# Minibinder substitutions against a PaaI family thioesterase

The target is a PaaI family thioesterase from Gammaproteobacteria.

Target sequence: MKDLKEKMKKFLGSKPEFLSILGFEDFSFDEEKNTYSCVFNPTTALTHSNGTIVQGGFVAGMLDSAMSQFILNIHEFKVNPLTLDLDVKYLMSCRPGKLEVHAKILKMGKSIAFTSAEMYQEGNLIARASSTSKLITFR

Starting minibinder: DEVVDLDATADELLYYSHYIRNALKEDSGGRDARVIFRLSDGSIAEVTYRRNVLRGRRLDPPQ

Folding the sequences together gives this model.
Amino acid sequence: MKDLKEKMKKFLGSKPEFLSILGFEDFSFDEEKNTYSCVFNPTTALTHSNGTIVQGGFVAGMLDSAMSQFILNIHEFKVNPLTLDLDVKYLMSCRPGKLEVHAKILKMGKSIAFTSAEMYQEGNLIARASSTSKLITFR
Amino acid sequence: DEVVDLDATADELLYYSHYIRNALKEDSGGRDARVIFRLSDGSIAEVTYRRNVLRGRRLDPPQ
């Protein structure tokens, strides 16, 4: 591991606060099964005035983030996915605490990707989303 | 298993997972790898690559 720090320096040096704000804790990318999941742990800071329900905008942000992370990992960070649309169905209230988001690729085109994601909390499906992203090559 | 001290936050480490995977595979010669990162923000992160699965998770620091 002696060169690991040097290899990572050019990609480190900023603090992407939005993931911390959303409570991002865990990811898993299975290259063989082509699956991606994230764990988020939103605190009461993300709730509206009653303190028990996470604001829908943050729920949308977690779903969008997971789908974008999946695209990034599939393309080995050579492609920047820019969200063109995001459709969220809010099925149950999201509470502070751990939750899982599972992302799927519906269709990976050359310049456009279609994705979906499902959010679970305590084993219940609480929201789902679909998204269209423009794929911008970094190179 | 390795323990690495890295001047980074857990969010930086986890967000750039692809580069972590490539670095681990180069250091391990393409074999399975597990690394524990002790990060400058005081957090601990575990990153593993095994059987085509890359996993990263933030561990809570002790009180």

All structures and outcomes here are computed by a structural model, and none has been checked by experiment.

## 1. S17Y and G56R

Binder Ser17, in helix 2, lies against target Phe27 and hydrogen bonds to Asn73. Binder Gly56, in strand 4, makes a backbone hydrogen bond with the same Phe27.

The mutant ranks far worse than the starting design, which remains the baseline. The model cannot place it with confidence. Both substitutions put a large side chain where a tiny one sat close to the target, so crowding at either site could be responsible.

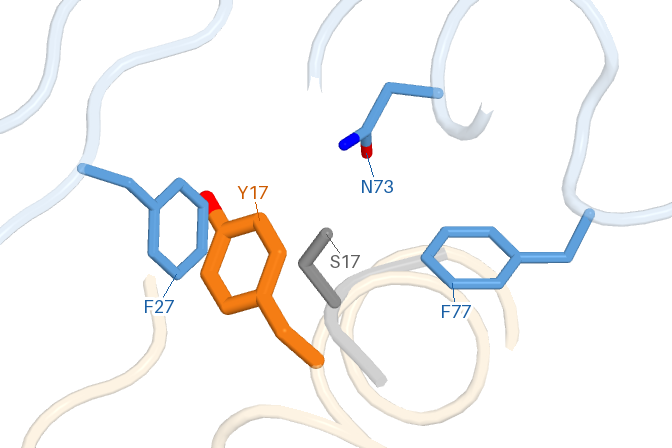
S17Y, overlaid on the baseline's pose near target Phe27, Asn73 and Phe77, with the old side chain gray, the new one orange and target residues blue. These views use one predicted model apiece and draw its polar contacts as dashes; only those that persist from model to model count as bonds in the text.

## 2. D11S and L54V

In helix 1 of the binder, Asp11 hydrogen bonds to target Ser20, including its backbone. In strand 4, Leu54 touches target Phe27 and pairs with the backbone of Phe29.

Predicted affinity is higher, and this mutant becomes the baseline. Ser11 keeps a hydrogen bond to target Ser20, while Val54 keeps the strand pairing and packs against both phenylalanines. Serine may fit without the cost of partly burying a charge, and valine generally suits strands, but their contributions cannot be separated.

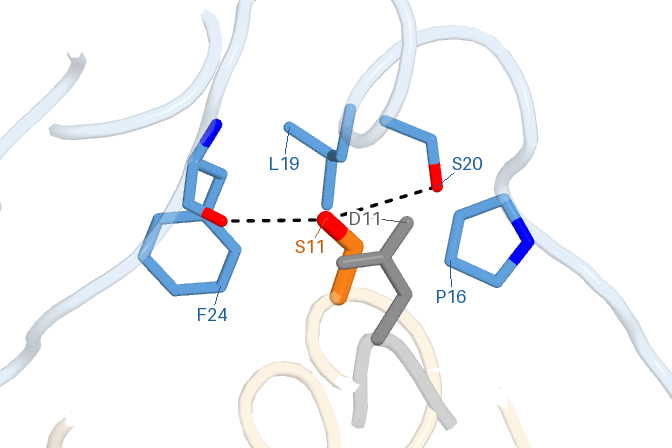
D11S beside target Pro16, Leu19, Ser20 and Phe24.

## 3. S17R and V35H

Binder Ser17 contacts target Phe27 and Asn73, and Val35, in binder strand 2, rests against target Leu4.

The result is a large predicted loss, with no reliable binding pose, and the baseline stands. Arginine, like tyrosine, is probably too big for position 17. A polar histidine may also be a poor replacement for valine next to a leucine.

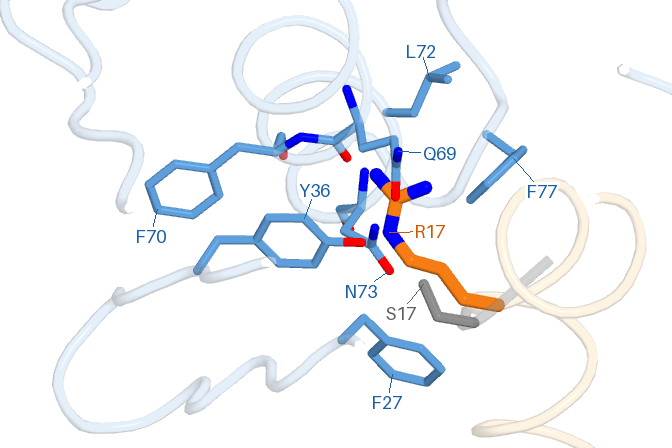
S17R, overlaid on the baseline's pose among target Phe27, Tyr36, Gln69, Asn73 and Phe77.

## 4. E12N and E26Y

Binder Glu12, in helix 1, touches target Leu12 and Pro16 and hydrogen bonds to the Gly13 backbone. Binder Glu26, in helix 2, forms a salt bridge with target Lys7.

The ranking is essentially unchanged, so the baseline is kept. Asn12 touches target Lys15 instead, and Tyr26 finds no lasting partner. The glutamates' contacts appear dispensable, perhaps because water competes well for such polar interactions.

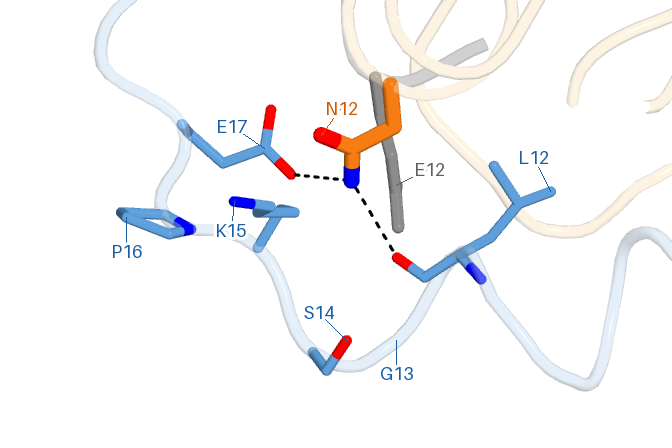
E12N along the target stretch from Leu12 to Glu17.

## 5. D27T and R58E

Asp27, in binder helix 2, only grazes target Met1 and Lys7. Arg58, in binder strand 4, lies against target Glu25 and hydrogen bonds with it through the backbone.

Predicted affinity is much lower, and both substitutions are dropped. Thr27 packs against target Met1, Leu4 and Lys7. Glu58 retains the backbone bond but brings a negative charge close to target Glu25. That repulsion is the likelier cause, although it is not tested alone.

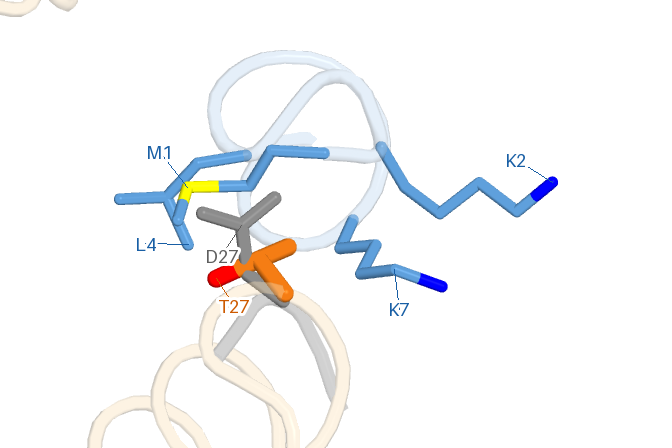
D27T near target Met1, Lys2, Leu4 and Lys7.

## 6. D5L and L14A

Asp5, in binder strand 1, makes a backbone hydrogen bond to target Lys5. Leu14, in binder helix 1, covers target Phe24, Glu25 and Phe27.

This mutant ranks far below the baseline and is set aside. Leu5 has no persistent contact with the target, and Ala14 reaches only Phe24. Shortening the leucine probably leaves a hydrophobic patch poorly filled, and removing an acid near Lys5 may add to the cost.

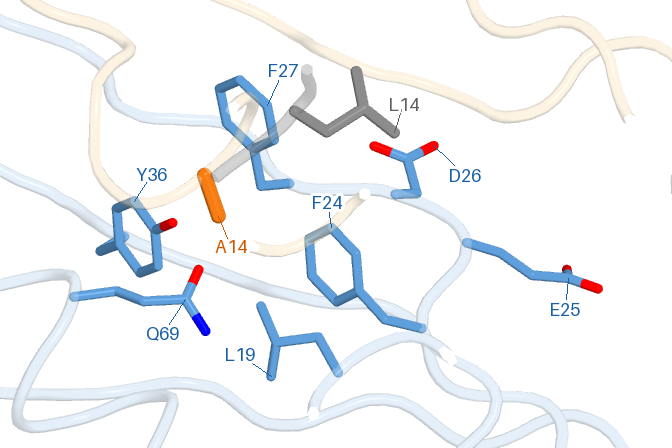
L14A facing target Leu19, Phe24, Glu25 and Phe27.

## 7. S11D and L14F

Binder Ser11 hydrogen bonds to target Ser20, and binder Leu14 packs against target Phe24, Glu25 and Phe27.

A large predicted loss follows, leaving the baseline as it is. Asp11 touches target Leu19 and Ser20 and bonds to the Ser20 backbone. Phe14 has the same partners as the leucine, but neighboring binder Glu12 loses its hold on target Leu12 and Gly13. The bulkier ring may shift helix 1, and the restored charge at position 11 may also be unfavorable.

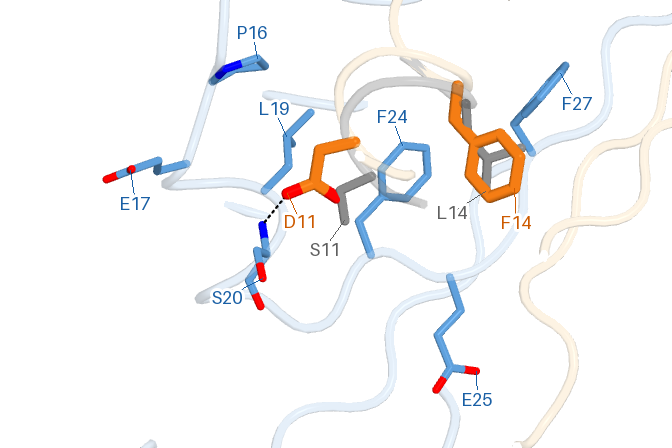
L14F and S11D with target Leu19, Ser20, Phe24, Glu25 and Phe27.

## 8. Y15F and Y19F

Tyr15, in binder helix 1, sits among target Pro16, Leu19, Gln69, Leu72 and Phe77. Tyr19, in binder helix 2, contacts target Phe11 and Phe77.

Predicted affinity stays about level, and the baseline keeps its tyrosines. Each phenylalanine touches the same residues as its predecessor, which suggests that the hydroxyl groups contribute little here.

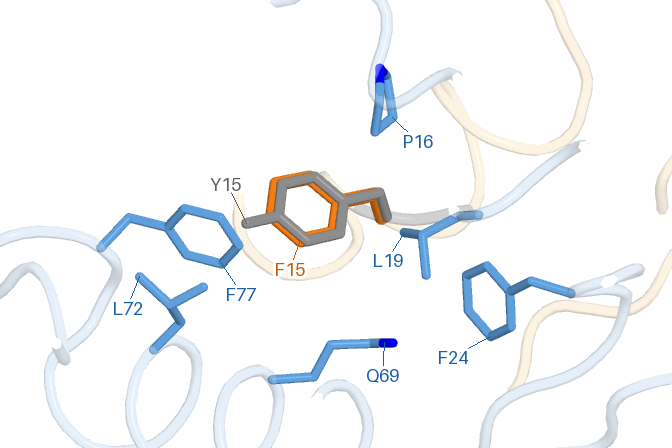
Y15F surrounded by target Pro16, Leu19, Phe24, Gln69, Leu72 and Phe77.

## 9. S11E and R57E

Binder Ser11 is hydrogen bonded to target Ser20, while Arg57, in binder strand 4, lies against target Asp26.

The mutant ranks far worse and is discarded. Its placement on the target is uncertain, so no new contacts can be read. Glutamate may be too long for position 11, and at position 57 it would put an acid beside Asp26, echoing the charge clash of R58E.

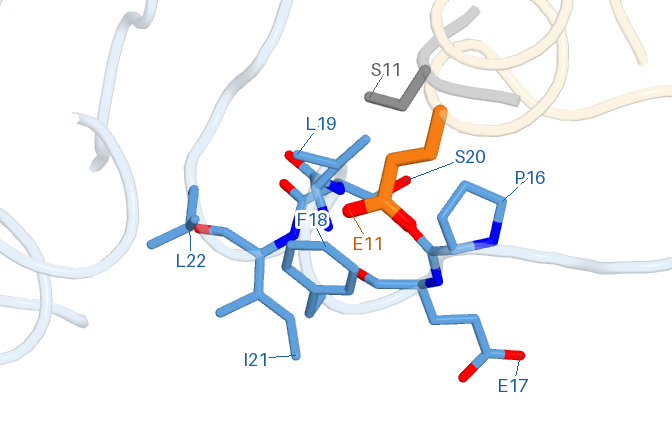
S11E, overlaid on the baseline's pose beside target residues Pro16 to Leu22.

## 10. Y15Q and S17P

Binder Tyr15 packs against target Pro16, Leu19, Gln69, Leu72 and Phe77. Binder Ser17 touches target Phe27 and hydrogen bonds to Asn73.

The pair brings a predicted gain and is carried forward. Gln15 gives up most of the ring's packing but keeps target Pro16, and its backbone bonds to Asn73. Pro17 nestles against target Phe27, Phe29 and Asn73, and binder Tyr16 gains packing and a hydrogen bond with target Phe11.

Proline is compact, nonpolar and well suited to the start of a helix, so it plausibly fits where tyrosine and arginine seem not to. The gain could still owe something to either substitution.

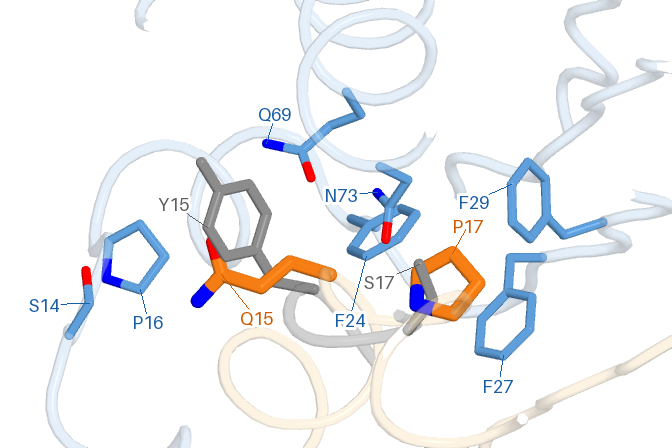
Y15Q and S17P with target Ser14, Pro16, Phe27, Phe29 and Asn73.

## 11. D5E and S11L

Binder Asp5 now only brushes target Lys5. Binder Ser11 touches target Leu19 and Ser20, hydrogen bonding to Ser20 and to the Phe24 backbone.

Predicted affinity falls sharply, so neither substitution is kept. Glu5 is just as marginal as the aspartate. Leu11 packs against target Leu19, Ser20 and Phe24 but makes none of the serine's hydrogen bonds, and binder Glu12 loses contact with target Leu12, Gly13 and Ser14. Position 11 probably needs a small polar group more than extra hydrophobic surface.

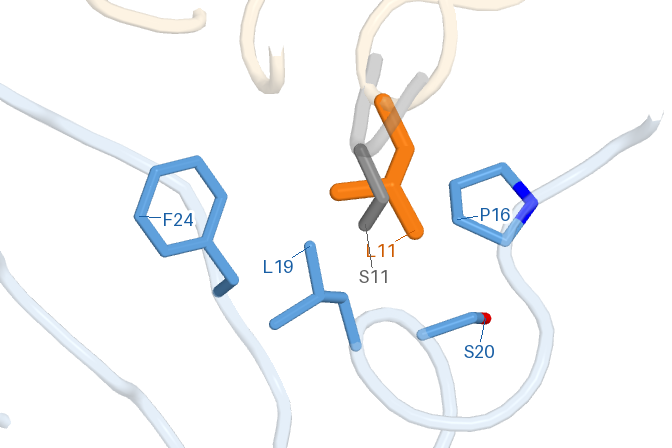
S11L against target Pro16, Leu19, Ser20 and Phe24.

## 12. R21A and V35L

Arg21, in binder helix 2, packs against target Glu31 and forms a salt bridge with it. Binder Val35 touches target Leu4.

With no dependable pose, the mutant ranks far worse, and the baseline is retained. Alanine removes both the reach and the charge of position 21. Leucine preserves the hydrophobicity of position 35 but alters its shape, which could disturb the binder's own packing. The V35H mutant also lost its pose, though neither change to this valine is isolated.

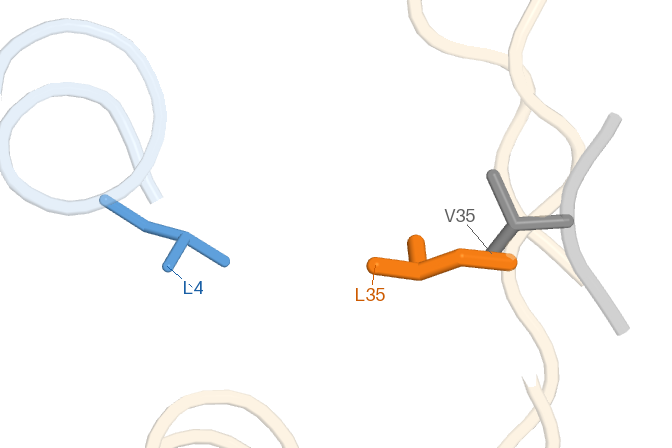
V35L next to target Leu4.

## 13. Y19H and D27H

Both sites lie in binder helix 2. Tyr19 contacts target Phe11 and Phe77 and hydrogen bonds to the Glu76 backbone, while Asp27 touches target Leu4.

This mutant ranks better and takes over as the baseline. His19 packs against target Phe11, Glu76 and Phe77, His27 stays on Leu4, and binder Leu24 regains contact with Leu4. The contacts change too little to explain the gain clearly. Removing a negative charge beside a hydrophobic residue is one possibility.

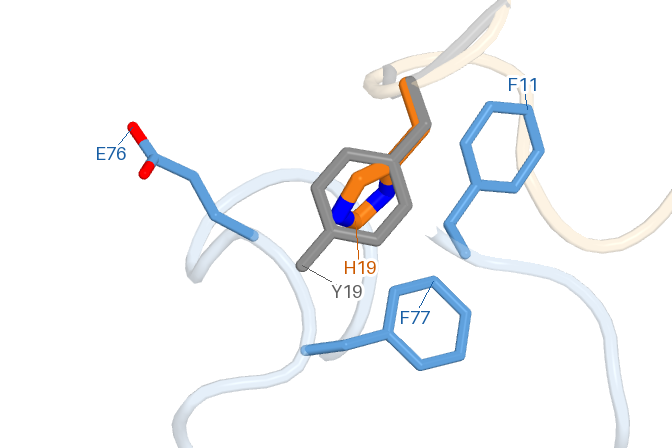
Y19H among target Phe11, Glu76 and Phe77.

## 14. E2Q and H18F

Glu2, in binder strand 1, hardly reaches target Leu4. His18, in binder helix 2, touches target Glu31, Asn73 and Glu76, hydrogen bonding to Glu31 and, through its backbone, to Asn73.

There is no clear predicted gain or loss, and the baseline carries on. Gln2 remains peripheral. Phe18 keeps the backbone bond and packs against target Phe29, Asn73 and Ile74, but leaves both glutamates. The new hydrophobic contact may roughly offset the lost polar ones.

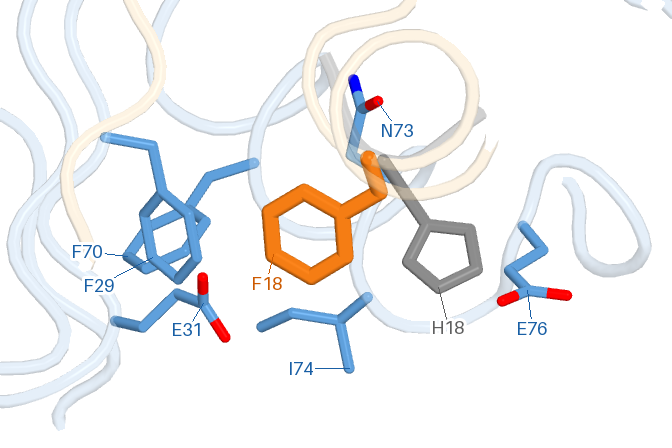
H18F with target Phe29, Glu31, Asn73, Ile74 and Glu76.

## 15. H18K and R21L

Binder His18 and Arg21 both engage target Glu31, the first by a hydrogen bond and the second by a salt bridge. His18 also contacts target Asn73 and Glu76.

Predicted affinity is higher, and both substitutions join the baseline. Lys18 takes over the salt bridge to target Glu31, lies along Phe29, Asn73 and Glu76, and keeps the backbone bond to Asn73. Leu21 packs against target Phe29 and Glu31.

The pair seems to keep Glu31 compensated while covering more of Phe29. Position 21 evidently need not be charged in this setting, whereas the R21A mutant had neither a replacement charge nor comparable bulk.

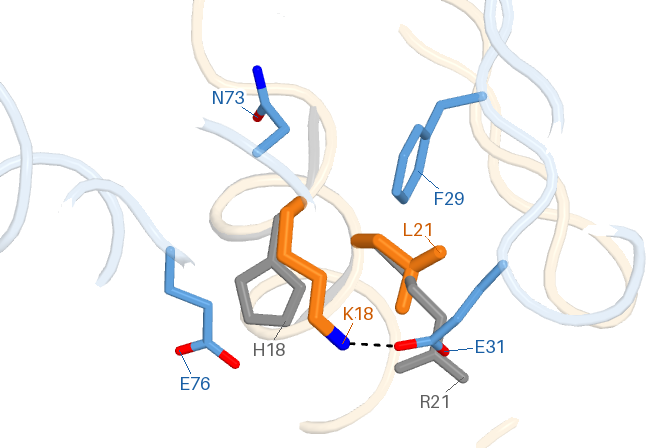
H18K and R21L beside target Phe29, Glu31, Asn73 and Glu76.

## 16. S11M and I20W

Binder Ser11 hydrogen bonds to target Ser20, and Ile20, in binder helix 2, packs against target Phe11 and Phe27.

The predicted loss is large, and the baseline is unchanged. Met11 touches target Leu19, Ser20 and Phe24 without hydrogen bonding, much as leucine did. Trp20 contacts target Leu4 and Met8 in place of the phenylalanines, suggesting that its ring does not fit the isoleucine's space. Either change could account for the loss.

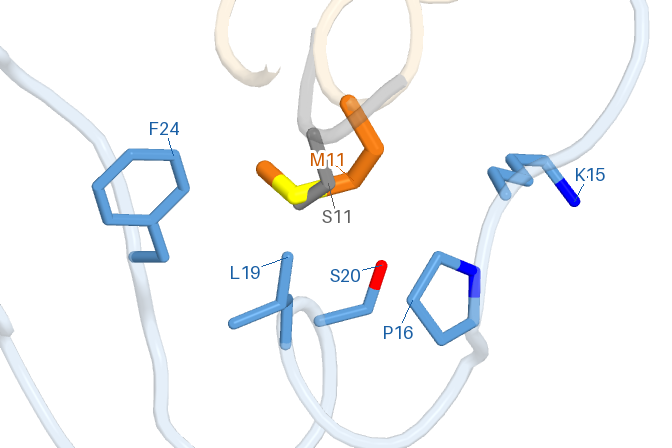
S11M near target Lys15, Pro16, Leu19, Ser20 and Phe24.

## 17. L39F and D60A

Neither Leu39, in binder strand 2, nor Asp60, in a loop near the binder's C-terminus, has a stable contact with the target.

The mutant ranks about the same and is not adopted. Phe39 and Ala60 also stay clear of the target, which probably explains the lack of effect despite some reshuffled contacts around target Leu12.

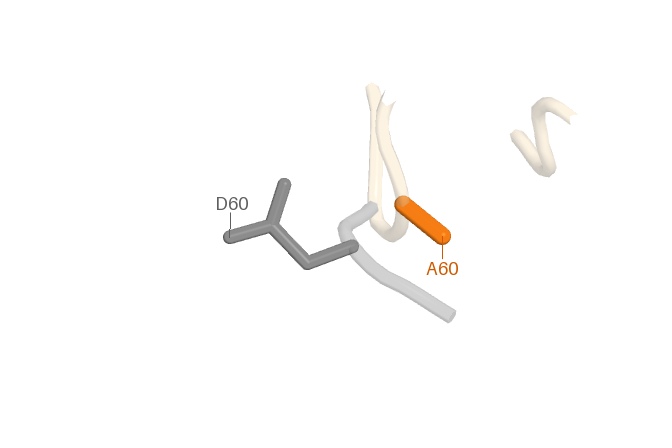
D60A, with no target residue close enough to be shown.

## The final design

The best design is mutant 15, which carries D11S, Y15Q, S17P, H18K, Y19H, R21L, D27H and L54V. It ranks far better than the starting design, and its interface is predicted with confidence.

Final sequence: DEVVDLDATASELLQYPKHILNALKEHSGGRDARVIFRLSDGSIAEVTYRRNVVRGRRLDPPQ

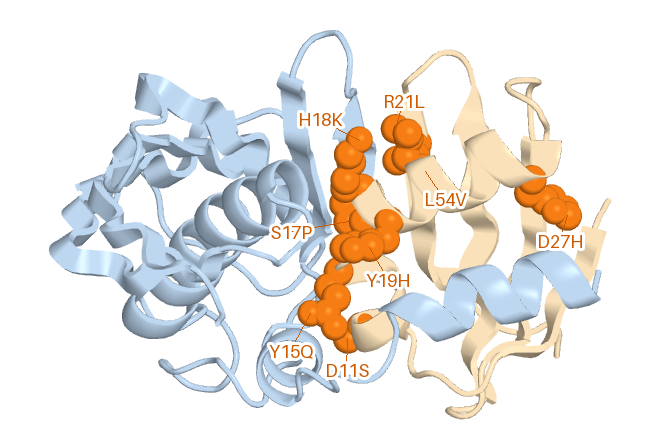
The final complex, with the target pale blue, the binder pale orange and side chains that differ from the start as orange spheres.

## What the predictions favor

Because substitutions come in pairs, preferences at single positions are inferences. The favored design covers target Phe11, Phe24, Phe27 and Phe29 with modestly sized nonpolar side chains: binder Leu14, Pro17, Ile20, Leu21 and Val54. Binder Tyr16 and His19 add rings against target Phe11 and Phe77, while Leu24, His27 and Val35 meet target Leu4.

The polar contacts call for a small hydrogen-bonding residue at binder position 11, facing target Ser20, and a positive charge near target Glu31, best supplied here by Lys18. Binder Asn52, Val54, Gly56 and Arg58 pair through their backbones with the target from Glu25 to Glu31. Binder positions 2, 12, 26, 39 and 60 appear tolerant, and position 15 does not need a ring.

The predictions argue against anything larger than serine at position 11, bulky side chains at 17, 20 or 56, shrinking or enlarging Leu14, and replacing Val35. They also disfavor acids at 57 and 58, which face target Asp26 and Glu25.